# Reading a minibinder's interface with a HicB antitoxin

The target, a type II toxin-antitoxin system HicB family antitoxin from Gammaproteobacteria: MNYPVMIERDGDAWMAYFPDLPEALTGGDSREEALAEARDALVTAFEFYFESNRPIPLPSAPAAGQELVMVPPNLWGKVLRLNTMIKNTQP

The starting minibinder, 93 residues long: PLITLEEFMDFVKYVIDLYREYGLSKEEMDRLAKQLKIKGVRLIYAAKNNKSQKRFAKKVQFWAGAYKRDGDKDDLIDGLAEAYEEIEAVLRQ

The two are predicted to dock like this:
């Protein structure tokens, strides 16, 4: 499963943000560094969702100019289980 | 502009203390949550290879993002306090 990411220049830095995961806003000194940091930020954000037992937003279709960041398959199974578990325990 | 770890920690604690002492309206908390996210990115830029500082900033950003989705001020403050305690523990090692 893939999350779209927008990578844009912002002054003398490169910004990376996920439309579906606004808390994973990050960046770097080059486009490649920002993309690498975005991959790490995605996994780190998922860890916080797991720790806090909060449902993980599902990915949108990519818009023009957006790249895709793949979720590791083993992690995607955990995402689906978490979201299903939370849905079943809400009043 | 870049931000130091100390400056970001001070801002996080300021938000926690302000809410706990006086409370904050939705509009005030919305503004502060946006600042937490922006300053978090600035710390990530400044931290480079410091994983503990980057994790701190990312955890703060996570809770600011959760607040944007659900408007839960108490959960935001609890999450910020947890993040603050964690980075303090790292600094004492």
């Amino acid at each position: 499963m893939n999350y779209p990411v927008m990578i844009e220049r912002d002054g003398d830095a490169w910004m990376a943000y996920f439309p579906d995961l606004p808390e994973a806003l990050t960046g770097g000194d080059s486009r490649e560094e920002a993309l690498a940091e975005a991959r790490d930020a995605l996994v780190t954000a998922f860890e916080f969702y797991f720790e806090s037992n909060r449902p993980i937003p599902l990915p949108s279709a990519p818009a023009a100019g957006q790249e895709l960041v793949m979720v590791p398959p083993n992690l995607w199974g955990k995402v689906l289980r978490l979201n299903t578990m939370i849905k079943n325990t809400q009043p | 502009p870049l931000i130091t770890l100390e400056e970001f920690m001070d801002f996080v604690k300021y938000v926690i203390d302000l809410y706990r002492e006086y409370g904050l309206s939705k509009e005030e908390m919305d503004r502060l949550a946006k600042q937490l996210k922006i300053k978090g990115v600035r710390l990530i830029y400044a931290a480079k290879n410091n994983k503990s500082q980057k994790r701190f900033a990312k955890k703060v950003q996570f809770w600011a993002g959760a607040y944007k989705r659900d408007g839960d001020k108490d959960d935001l403050i609890d999450g910020l306090a947890e993040a603050y305690e964690e980075i303090e523990a790292v600094l004492r090692q």

The site on the target spanned strands carrying A13, M15 and T26 to G28, and a helical surface where acidic E37, D40, E47 and E51 accompanied aromatic F48 and Y49. Loops added D12, E23, L25, D29 and R54. The binder met this surface mainly through helices 2 and 3.

All structures here were computed, and every change in binding was a prediction rather than a measurement. Each design was made from, and compared with, the parent sequence, meaning the best sequence up to that point.

## The acidic helical surface

The first design changed K to E at position 58, in binder helix 3. The lysine had formed a salt bridge with target D40 and rested against T44. This variant was predicted to bind the target worse. It had no reliable placement on the target, plausibly because D40 and nearby E37 repelled the new negative charge.

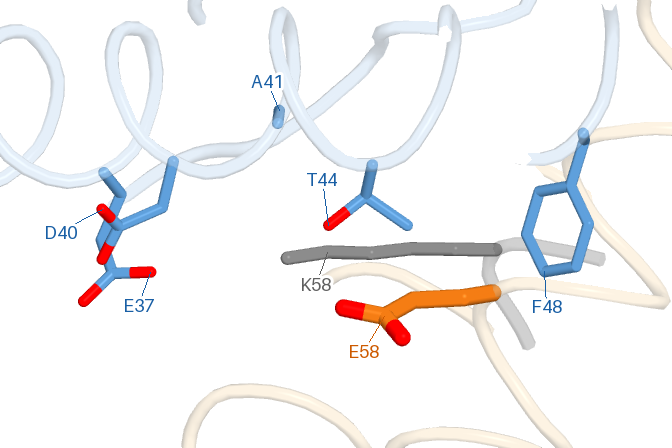
K to E at position 58, with the old side chain in gray, the new one in orange, and target residues including E37, D40 and T44 in blue. The close-ups each come from a single predicted structure, whose polar contacts are dashed; the text counts only contacts that most of the models share.

On the same helix, R to L at position 55 replaced an arginine that paired with target E47 and E51 and lay against F48. After this mutation, the predicted affinity was lower. The bound arrangement was uncertain, but leucine could offer nothing in place of the salt bridges, which probably mattered.

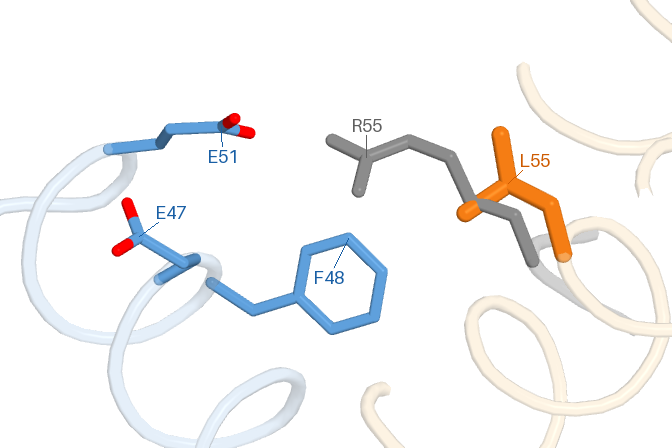
R to L at position 55, beside target E47, F48 and E51.

## The strands and the R54 loop

In binder helix 2, V to I at position 41 enlarged a side chain that sat against target M15 and L25. Introduced into the parent sequence, it produced no net change in computed binding and was not kept. Isoleucine also reached target T26, while binder Q61 lost its hydrogen bond to the target L25 backbone. The site appeared to accommodate the extra carbon without rewarding it.

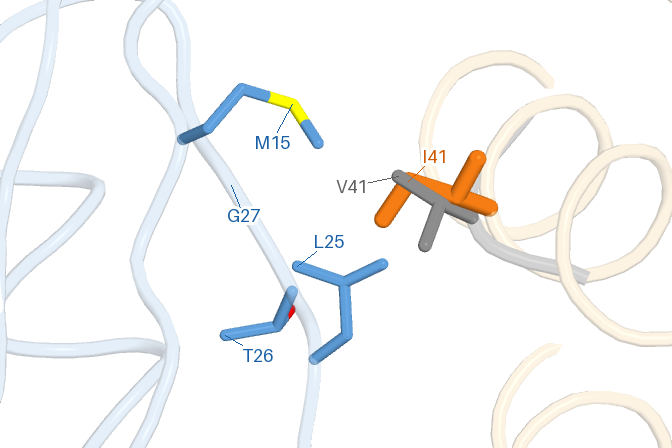
V to I at position 41, with target M15, L25, T26 and G27.

In binder helix 4, D to Y at position 75 replaced an aspartate that formed a salt bridge with target R54. The modelled interaction with the target suffered. Tyrosine lay against R54, but binder W63 lost its contact with that arginine, and binder Q61 lost its hydrogen bond to the target backbone. The bulky ring may have disturbed the surrounding fit.

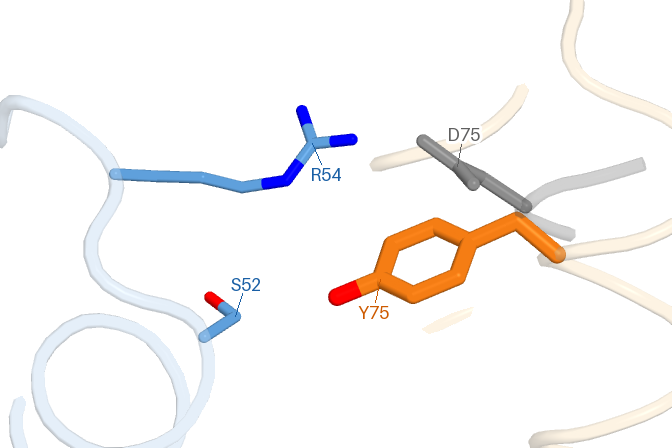
D to Y at position 75, near target S52 and R54.

Back in helix 2, I to N at position 44 put a polar amide where isoleucine had only grazed target T26 and E37. The variant was predicted to bind about as well, so the parent sequence stayed. Asparagine hydrogen-bonded to target E37, and binder K37 and R69 gained contacts with target L25 and P22, respectively. Binder R55, however, lost its salt bridge to target E47, perhaps cancelling those gains.

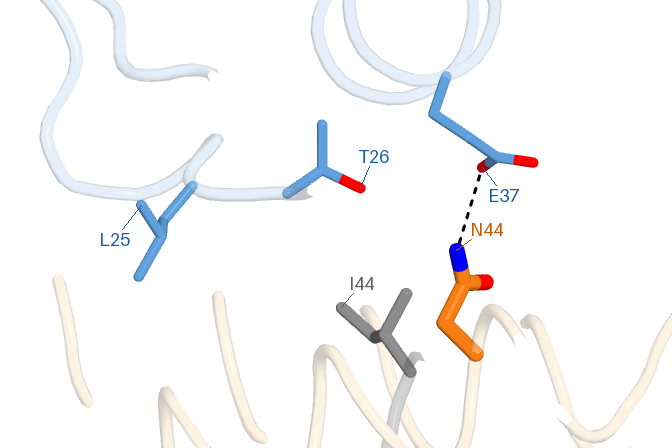
I to N at position 44, with target L25, T26 and E37.

## Around target E37, F48 and E51

R to E at position 55 reversed the charge of the residue that bridged target E47 and E51 and touched F48. After the mutation, the computed affinity was lower. No dependable model of the complex emerged, though repulsion between neighboring carboxylates was a likely cause.

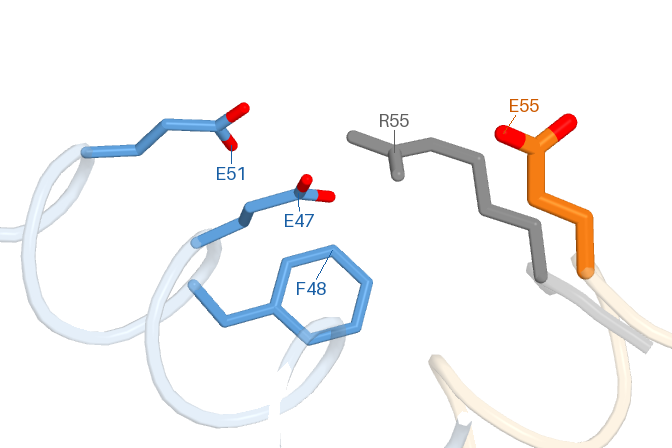
R to E at position 55, facing target E47, F48 and E51.

Next door in helix 3, K to I at position 54 replaced a lysine salt-bridged to target E37. In the parent sequence, this produced a large loss in predicted binding. The binder could not be placed with confidence. Losing the charge pair probably contributed, and isoleucine, which branches close to the backbone, may also have fitted this spot poorly.

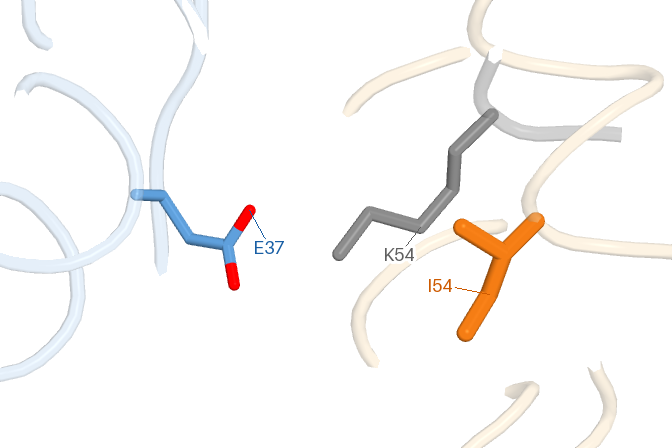
K to I at position 54, opposite target E37.

K to I at position 59, also in helix 3, replaced a lysine that leaned on target F48. The predicted interaction suffered greatly. No trustworthy structure was available to explain so large an effect. Lysine's long, flexible chain may have covered the ring while keeping its charge near target E51, a combination isoleucine could not provide.

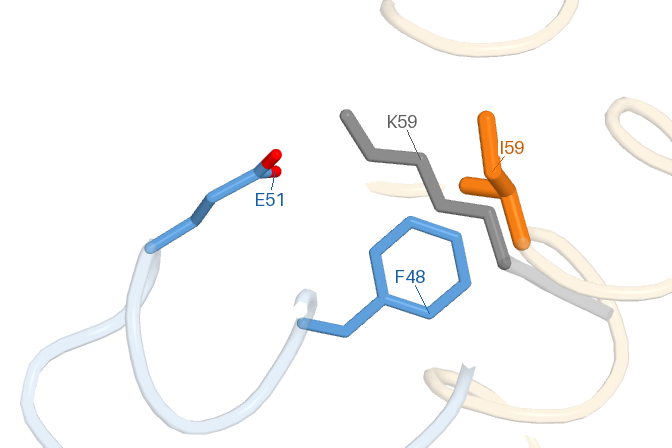
K to I at position 59, with target F48 and E51.

R to I at position 55 put a branched hydrophobic residue in place of the arginine that engaged target E47, F48 and E51. This variant was expected to bind worse, and its position on the target was unresolved. With leucine, glutamate and isoleucine all falling short, the simplest inference was that this position favored a long, positive side chain.

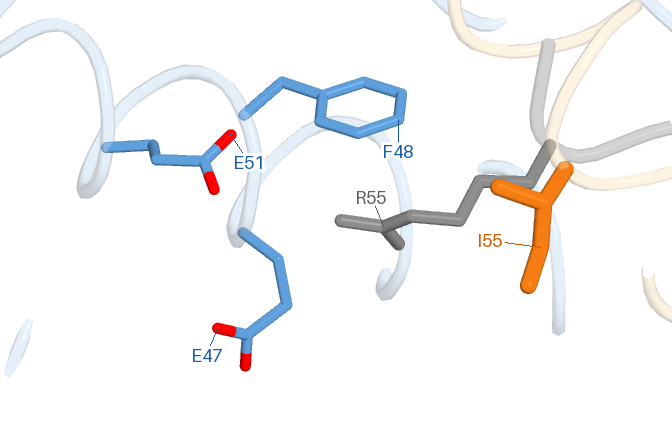
R to I at position 55, alongside target E47, F48 and E51.

## Around target L25 and T26

Q to I at position 61, in helix 3, replaced a glutamine that hydrogen-bonded to the backbone of target L25. After this mutation, the predicted affinity was much higher, and the design became the parent sequence. Isoleucine nestled against L25, as did binder K37. Binder K58 gained contact with target A41 and binder F62 with target A45, although binder R69 lost a hydrogen bond to target Y49. Nonpolar packing at L25 seemed to seat the binder more snugly, outweighing the lost hydrogen bonds.

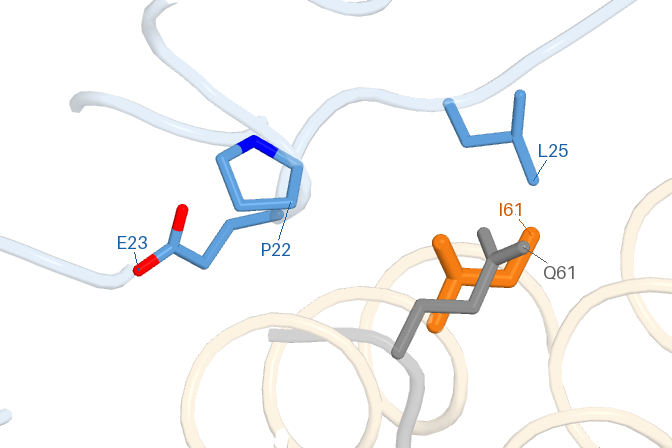
Q to I at position 61, with target P22, E23 and L25.

With binder I61 in place, the next design changed K to Y at position 58. Here the lysine had paired with target E37 and D40 and touched A41 and T44. The mutation produced no net change in modelled binding and was not carried forward. Tyrosine kept the A41 and T44 contacts, lay against target T26, and hydrogen-bonded to T26 and E37. Positive charge therefore seemed replaceable here, provided the substitute supplied other contacts and, unlike glutamate, did not repel the acids.

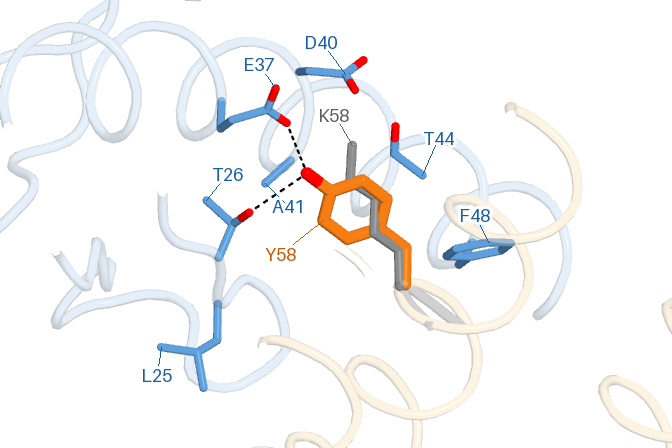
K to Y at position 58, among target T26, E37, D40, A41 and T44.

I to S at position 44 shortened a side chain that lightly brushed target T26, G27 and E37. The computed interaction with the target suffered. Serine only skimmed T26, although binder Y45 gained a hydrogen bond to target D29. Since asparagine had been tolerated earlier, reaching target E37 may have mattered more than being hydrophobic.

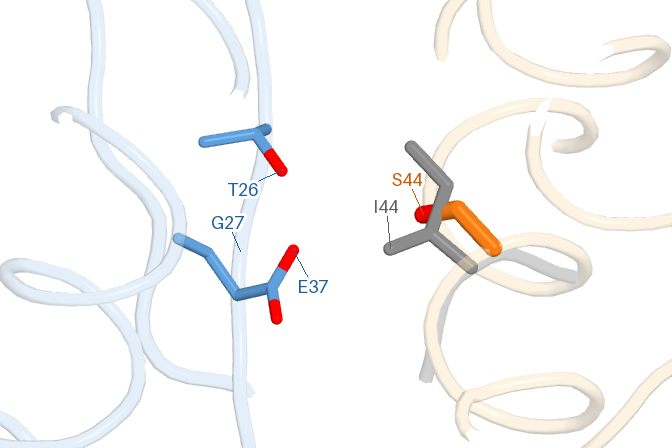
I to S at position 44, near target T26, G27 and E37.

## The strand face and flanking loops

In helix 2, Y to R at position 45 replaced a ring that, in this parent sequence, rested on target G28 and D29. The variant was predicted to bind the target better and became the parent sequence. Arginine formed salt bridges with target D12 and D29, hydrogen-bonded to the D12 backbone, and lay along D12, A13 and G28. It probably suited this acidic corner because it added complementary charge while still covering the surface.

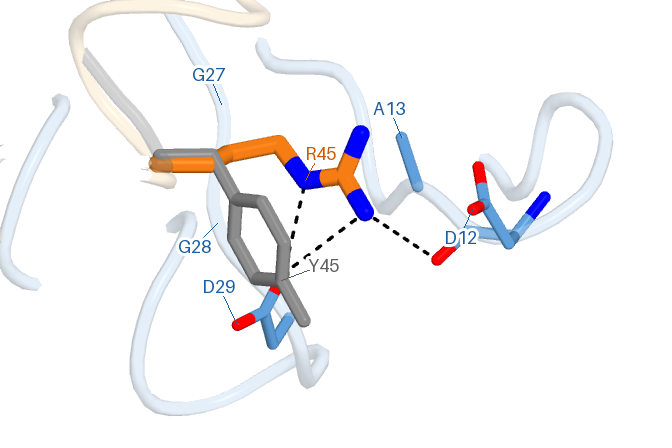
Y to R at position 45, with target D12, A13, G28 and D29.

The parent sequence now carried R45 and I61. In its helix 3, R to W at position 69 replaced an arginine that paired with target E23, touched P22 and hydrogen-bonded to the D20 backbone. Afterward, the expected affinity was lower. Tryptophan made no lasting contact with the target, suggesting that a large ring could not stand in for arginine's polar hold on this loop.

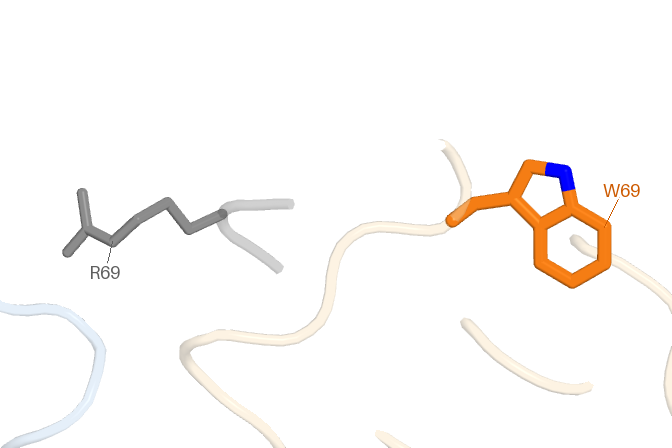
R to W at position 69, with the old binder overlaid on the new pose and no target residue near enough to draw.

V to I at position 41 was then tried in this background, where valine touched target M15, L25, T26 and G27. It again produced no net change in predicted binding, and valine stayed. Isoleucine kept these contacts except G27, and binder E82 came close to the like-charged target E51. Either side chain appeared sufficient for the hydrophobic patch.

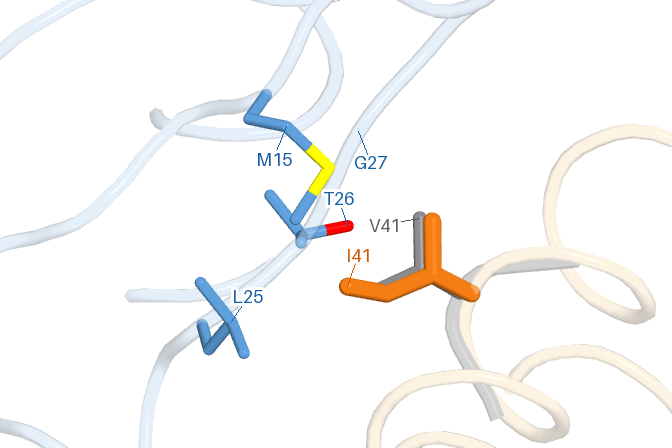
V to I at position 41, against target M15, L25, T26 and G27.

D to A at position 75 trimmed away the carboxylate that paired with target R54. The modelled interaction was essentially unaffected, and the parent sequence was retained. Alanine hardly reached R54, so the salt bridge seemed dispensable. The earlier loss with tyrosine was thus more plausibly due to added bulk than to missing charge.

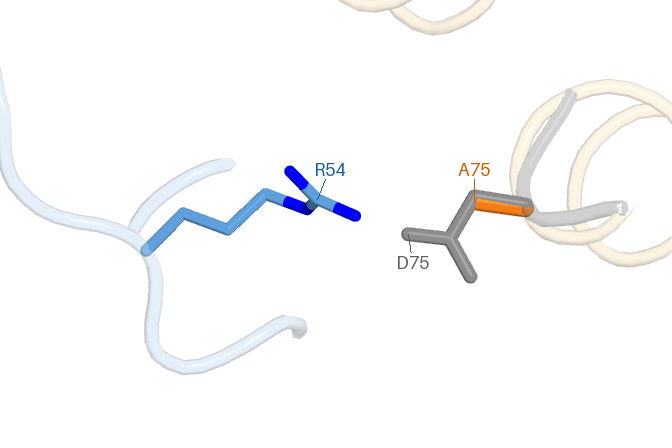
D to A at position 75, beside target R54.

## The whole interface

The best design combined Q to I at position 61 with Y to R at position 45, and was predicted to bind far better than the starting minibinder.

Its sequence: PLITLEEFMDFVKYVIDLYREYGLSKEEMDRLAKQLKIKGVRLIRAAKNNKSQKRFAKKVIFWAGAYKRDGDKDDLIDGLAEAYEEIEAVLRQ

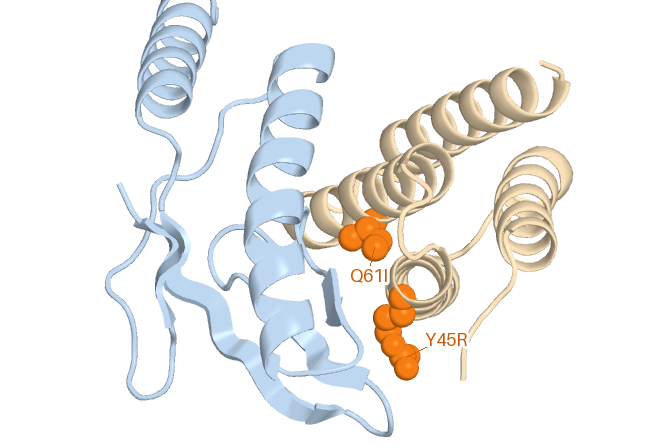
The final complex, with the target in pale blue, the binder in pale orange, and the changed binder side chains R45 and I61 as orange spheres.

The predictions favored a binder that combined hydrophobic packing with long, positive side chains facing the target's acids. They preferred isoleucine at binder position 61 against target L25, and accepted valine or isoleucine at 41 over target M15 and L25. Binder F62 and W63 provided aromatic packing around target F48, Y49 and R54, although neither was varied.

For charge, they favored binder R45 at target D12 and D29, binder K54 at target E37, binder R55 and K59 around target E47, F48 and E51, and binder R69 at target E23. There was more freedom at binder position 58 (lysine or tyrosine), 44 (isoleucine or asparagine) and 75 (aspartate or alanine). The predictions argued against glutamate at 55 or 58, hydrophobic replacements at 54, 55, 59 or 69, a residue as short as serine at 44, and a bulky ring at 75.